Biochemist: The target is a chromosome partition protein from Haloarcula, possibly just one domain of it.

Its sequence is: MTTLARNISSWLLIATVVATSGTVGTTVAFQDSAQDIQTENEALHAENEELREQLSETREDEKAAKSRAEDLNEQLKTRNEDVDTLVSELEKKEKMLNASQARLAESRENRAGMSRSEMKKRLDYLCAQPENRDRFGCQEFGPGG

The starting minibinder, 63 residues long, is: SNDPNDKYVATIIEKYFIKYEIIMIGKKLLKLSSDPKIIKLAKKTTKKAKKAKKTAKKDAKSG

The two are predicted to dock like this:
């Protein structure tokens, strides 16, 4: 009688230990899986935040590059306008030079053998007049005028 | 003044000043532009303006 009761009790103790160990093992595995998912979720959020920051920085760089390109385009426009103005002025001055050379050729027939000394005297007189000081390049030819 | 000699001297001064202006405009164009057509125009016009170089040298030597 004591031998059967002892064997049944031992079998129940073994079954209880096995059942308890199985429950603990299942609970620990589920908790590890949940921690892994939470860790991966946190890593994905961190990566998402970093990518958003990089996107924002890239957008700021694009905006700065567009602003610089617009400024350079405006500078090119202004320079091209200045070049066009100078070309127009150059063509106008060339026509004036041709006209001045033609007048000079006509007046040579009226020149009565004017010496270089007499020409200088007339130049000095013309450049001494207040109305002529800033005209005709008198500062380069005149008496320092 | 209607004196023919004064008109002759005034015309010489005018011509010299126009040549100076052409040279200055030509220098500005060469500084501002890399367009071969504009560079050629500036050099051609400047060369034409400098054509009296021989006469100016002779005048300086006789002074």

What does the site look like?

Structural biologist: It is mostly helical, stretching from about Arg79 to Phe141 of the target, with hydrophobic side chains set among charged ones. The binder has two helices, and the first makes most of the contacts. Every structure and binding effect here is a computational prediction, with no experimental measurement behind it.

Biochemist: What does Ser62Gln do, near the binder's C terminus?

Structural biologist: It is predicted to be neutral. The serine has no stable contact with the target, and the longer glutamine only grazes target Arg111, probably too lightly to matter. The starting design remains the current lead.

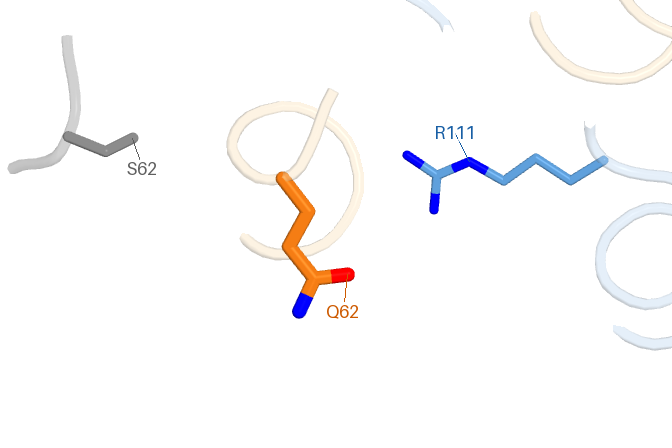
Ser62Gln near target Arg111, with the old binder laid onto the new pose, the old side chain gray, the new one orange and the target blue. Only one of the repeated predictions is pictured each time, with dashes for its possible hydrogen bonds; only those that persist from model to model count as bonds in the text.

Biochemist: And Ile12Val, in the first helix?

Structural biologist: The variant ranks about the same, so isoleucine stays. It rests against target Leu104 and Met119, while valine, one carbon smaller, reaches only Leu104. That contact with Met119 seems dispensable.

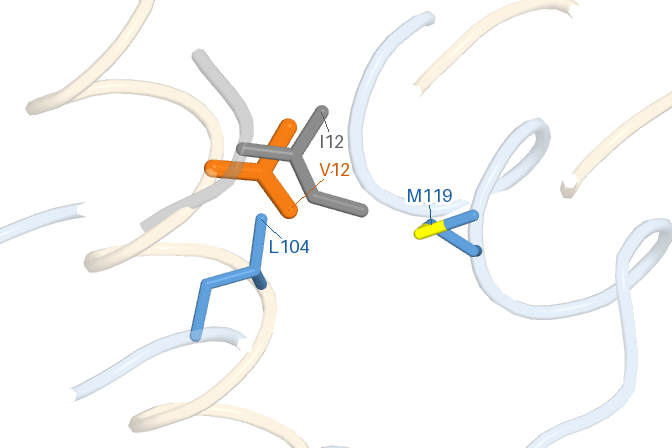
Ile12Val with target Leu104 and Met119.

Biochemist: What about Lys48Leu, in the second helix?

Structural biologist: That ranks lower and is dropped. Lysine forms a salt bridge with target Glu94, which uncharged leucine cannot do. Losing it may contribute, but the variant cannot be placed reliably on the target, so its contacts are unknown.

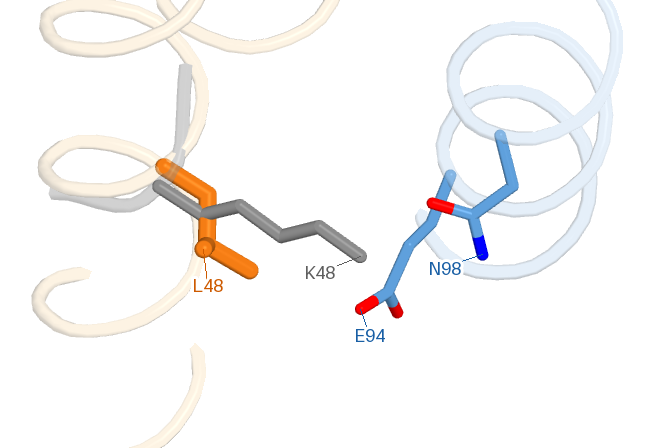
Lys48Leu laid onto the earlier design's pose, with target Glu94 and Asn98.

Biochemist: How does Lys15Asn fare, in the first helix?

Structural biologist: The modelled interface improves, and this becomes the current lead. Lysine lies against target Gln101 and Leu104, whereas asparagine hydrogen-bonds to target Ser100. Binder Glu14 also gains a hydrogen bond to Ser100, binder Asn5 gains one to the target's Ala112 backbone, and binder Ile13 reaches target Leu126, although binder Ile12 leaves Leu104. A short, neutral amide may let the helix settle more favorably.

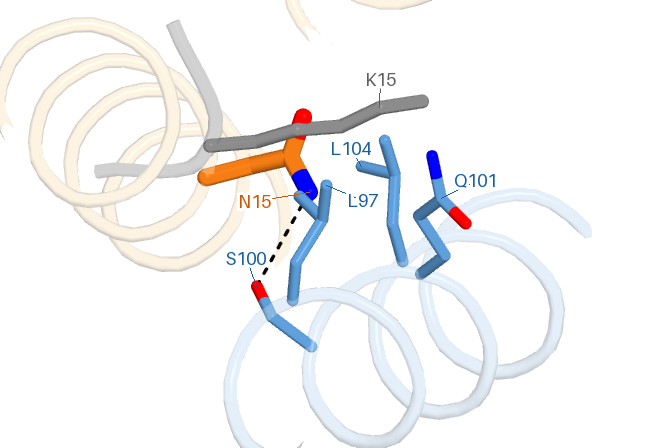
Lys15Asn with target Leu97, Ser100, Gln101 and Leu104.

Biochemist: On that background, what does Glu21Asp do?

Structural biologist: The ranking hardly moves, and glutamate is retained. Either acid on the first helix touches target Lys93 and forms a salt bridge with it, so the shorter reach appears sufficient. Binder Glu14 loses its hydrogen bond to target Ser100 without evident cost.

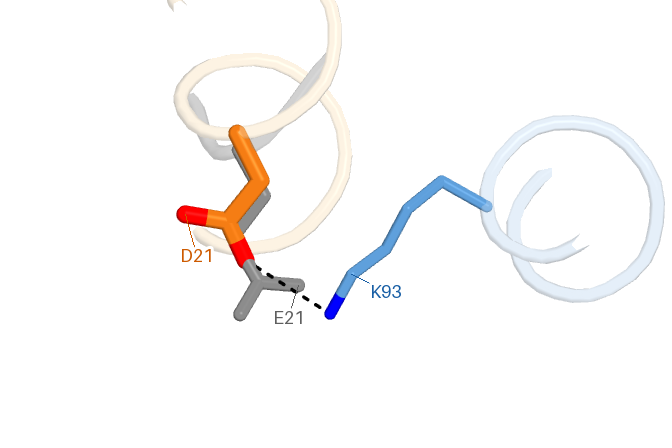
Glu21Asp with target Lys93.

Biochemist: And Ile38Val, in the second helix?

Structural biologist: It is predicted to be neutral and is not carried forward. Isoleucine touches target Val87, and valine touches both Val83 and Val87. Some packing is gained elsewhere, while binder Tyr16 loses a hydrogen bond to target Glu140. Either branched side chain seems to suit this hydrophobic patch.

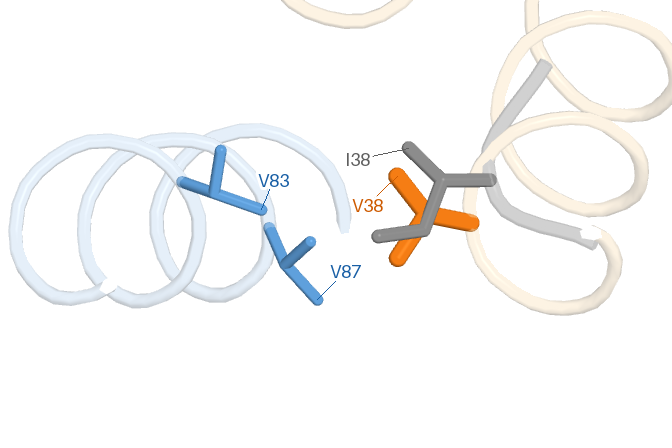
Ile38Val with target Val83 and Val87.

Biochemist: What happens with Leu29Val, late in the first helix?

Structural biologist: It ranks far lower, so leucine stays. Leucine nestles among target Val83, Leu86 and Val87, and with valine no dependable binding arrangement emerges. Valine is shorter and less comfortable in a helix, so it may both underfill the patch and unsettle the binder.

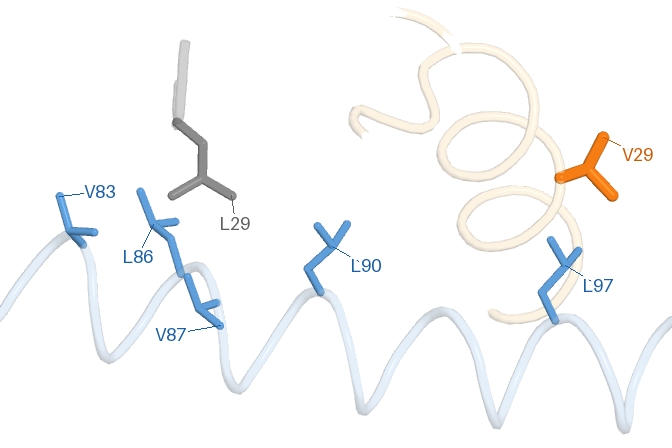
Leu29Val laid onto the earlier design's pose, with target Val83, Leu86, Val87, Leu90 and Leu97.

Biochemist: What about Ile22Asn, in the same helix?

Structural biologist: That swap is predicted to be strongly deleterious and is discarded. Isoleucine sits against target Leu90, Lys93 and Leu97, while the variant's position on the target is uncertain. A polar amide is probably costly to bury between those leucines, whose side chains offer no hydrogen bonds.

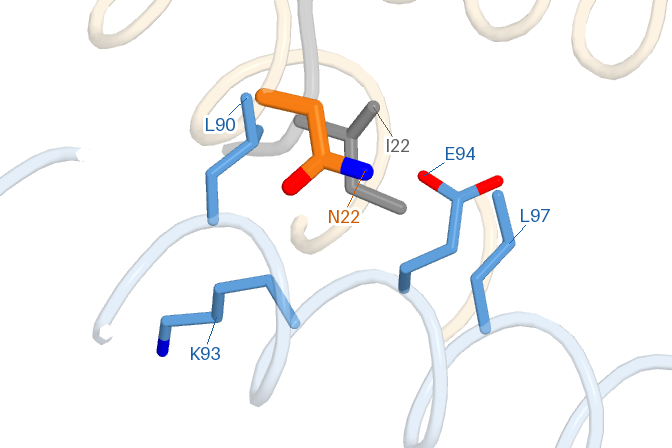
Ile22Asn with target Leu90, Lys93, Glu94 and Leu97.

Biochemist: And Thr11Leu, earlier in that helix?

Structural biologist: It ranks about level with the current lead, which stands. Both side chains contact target Arg103 and Leu104, so the extra hydrophobic bulk finds no new partner. The hydrogen bond from binder Glu14 to target Ser100 drops out.

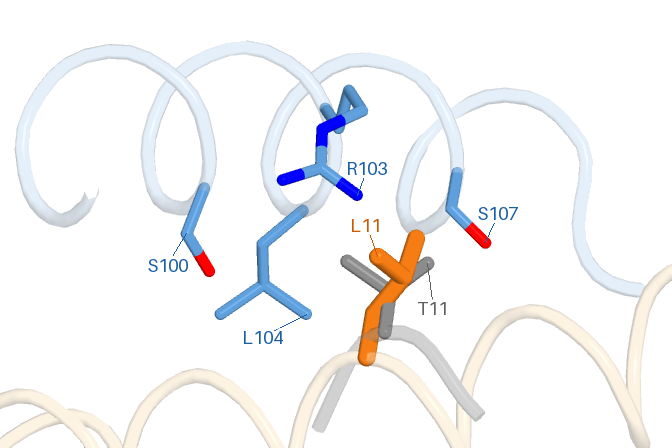
Thr11Leu with target Ser100, Arg103, Leu104 and Ser107.

Biochemist: How does Phe17Gln fare, midway along the first helix?

Structural biologist: The variant is predicted to bind more tightly and becomes the current lead. Glutamine keeps phenylalanine's contacts with target Arg135 and Phe136 and adds a hydrogen bond to the Phe136 backbone. That bond, which a phenyl ring cannot supply, plausibly explains the gain. Packing also shifts elsewhere, with binder Ile13 reaching target Arg135 and Gly137. Binder Lys48 loses its salt bridge to target Glu94, so that bridge alone may not explain the Lys48Leu result.

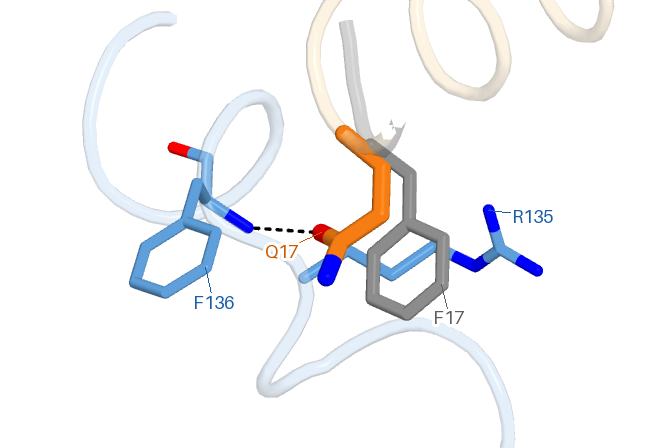
Phe17Gln with target Arg135 and Phe136.

Biochemist: What does Asp3Glu do, in the N-terminal loop?

Structural biologist: The modelled interface deteriorates, so aspartate stays. It forms a salt bridge with target Arg122, whereas glutamate finds no lasting partner despite its identical charge, suggesting that geometry matters here. Binder residues 13 to 15 also lose contacts, and binder Lys48's gains with target Glu94 and Asn98 apparently do not compensate.

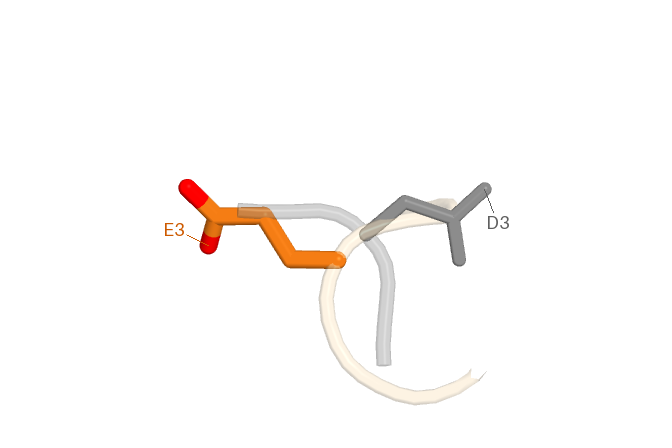
Asp3Glu, with the old binder laid onto the new pose and no target residue close enough to draw.

Biochemist: And Leu32Tyr, at the end of the first helix?

Structural biologist: The predicted effect is neutral, and the swap is left out. Leucine touches target Arg79 and Val83, while tyrosine touches only Arg79. This edge of the site seems to tolerate the ring without rewarding it.

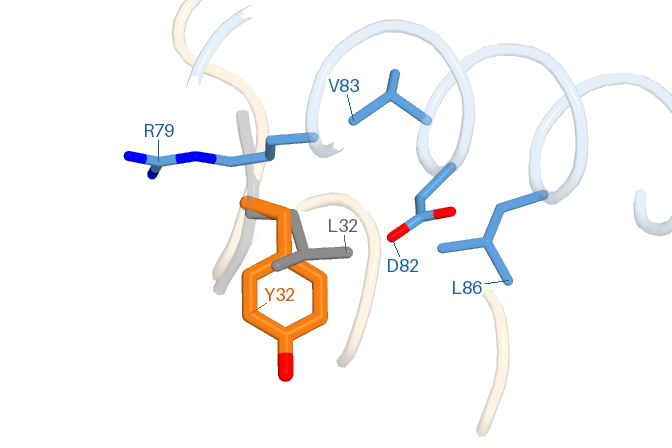
Leu32Tyr with target Arg79, Asp82, Val83 and Leu86.

Biochemist: What about Lys19Ser, in the middle of that helix?

Structural biologist: It is predicted to be beneficial and joins the current lead. Lysine leans on target Leu97, which serine scarcely brushes, so the local contacts do not explain the gain. Removing a long, charged side chain may help its neighbors settle: binder Glu21 and Ile25 now pack against target Lys93, and binder Glu14 against target Ser100, though binder Ile22 leaves target Glu94.

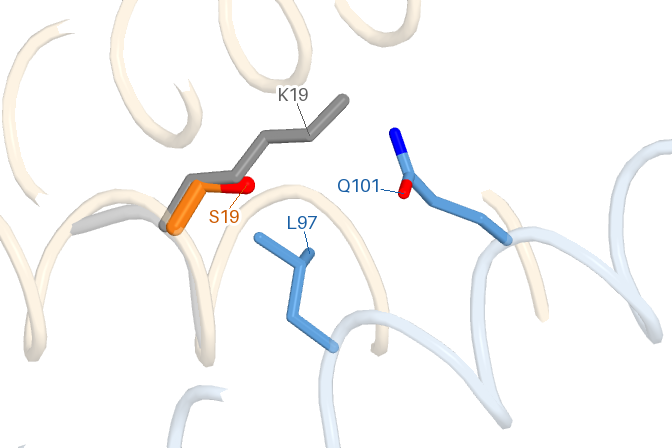
Lys19Ser with target Leu97 and Gln101.

Biochemist: And Tyr16His, one turn earlier?

Structural biologist: It ranks about the same, so tyrosine remains. Both rings lie against target Phe136, Gly137 and Phe141 and hydrogen-bond to target Glu140. Histidine adds a bond to the Gly137 backbone, perhaps offset by binder Ile25 losing touch with target Lys93.

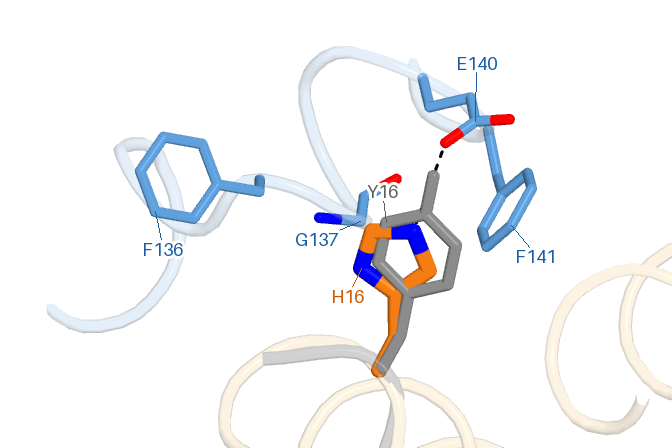
Tyr16His with target Phe136, Gly137, Glu140 and Phe141.

Biochemist: How does Thr45His fare, in the second helix?

Structural biologist: Predicted binding is essentially unchanged, and threonine stays. Both residues contact target Leu90 and Glu94, and histidine adds a hydrogen bond to Glu94. However, the first helix loses some packing against target Leu90 and Lys93, which may cancel any benefit.

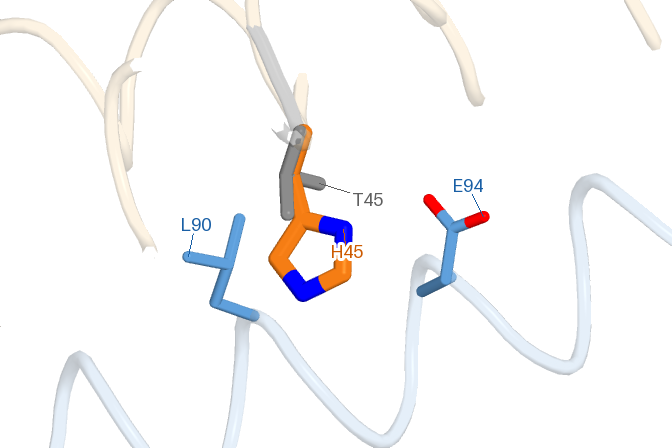
Thr45His with target Leu90 and Glu94.

Biochemist: What does Ile18Gln do, in the first helix?

Structural biologist: It is predicted to be neutral and is not adopted. Isoleucine contacts target Lys93, Met96 and Leu97, and glutamine keeps the latter two. Other packing on Lys93 is lost too, while target Ser100 trades a hydrogen bond with binder Glu14 for one with binder Asn15's backbone. This position may tolerate an amide because it is more exposed than position 22.

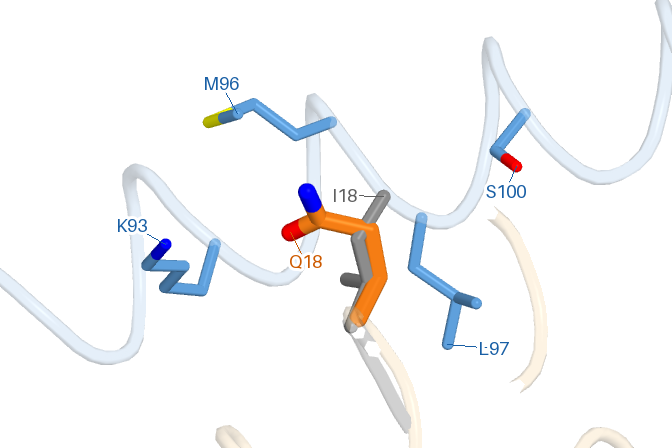
Ile18Gln with target Lys93, Met96, Leu97 and Ser100.

Biochemist: Which design ranks highest overall?

Structural biologist: The one carrying Lys15Asn+Phe17Gln+Lys19Ser. It ranks far higher than the start, and its interface is predicted with confidence.

Its sequence is: SNDPNDKYVATIIENYQISYEIIMIGKKLLKLSSDPKIIKLAKKTTKKAKKAKKTAKKDAKSG

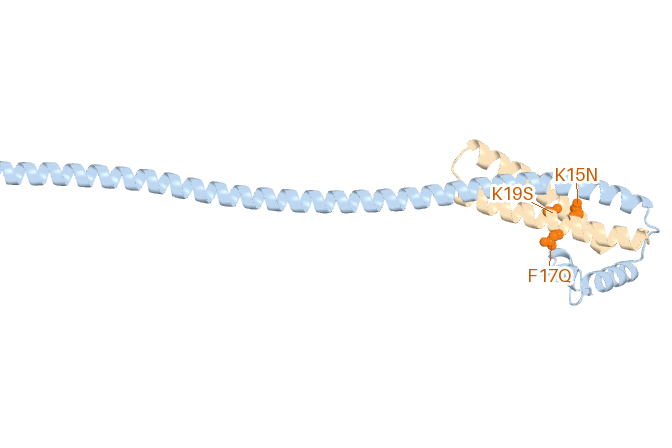
The final complex, with the target pale blue, the binder pale orange and side chains that differ from the start as orange spheres.

Biochemist: So what does this target want from a binder?

Structural biologist: The predictions favor hydrophobic side chains along the target helix from Val83 to Leu97, notably binder Ile22 and Leu29. They also favor aspartate at binder position 3, facing target Arg122, and lysine over leucine at 48, near target Glu94.

Midway along the binder's first helix, they prefer neutral polar residues: asparagine at 15, serine at 19, and glutamine at 17, where it reaches the target's Phe136 backbone. Either tyrosine or histidine serves at 16, and either acid at 21.

They argue against shortening binder Leu29 to valine, putting asparagine at 22, lengthening Asp3, or leaving lysines at 15 and 19. Nor does an added hydrogen bond guarantee a higher rank, as the histidines at 16 and 45 show.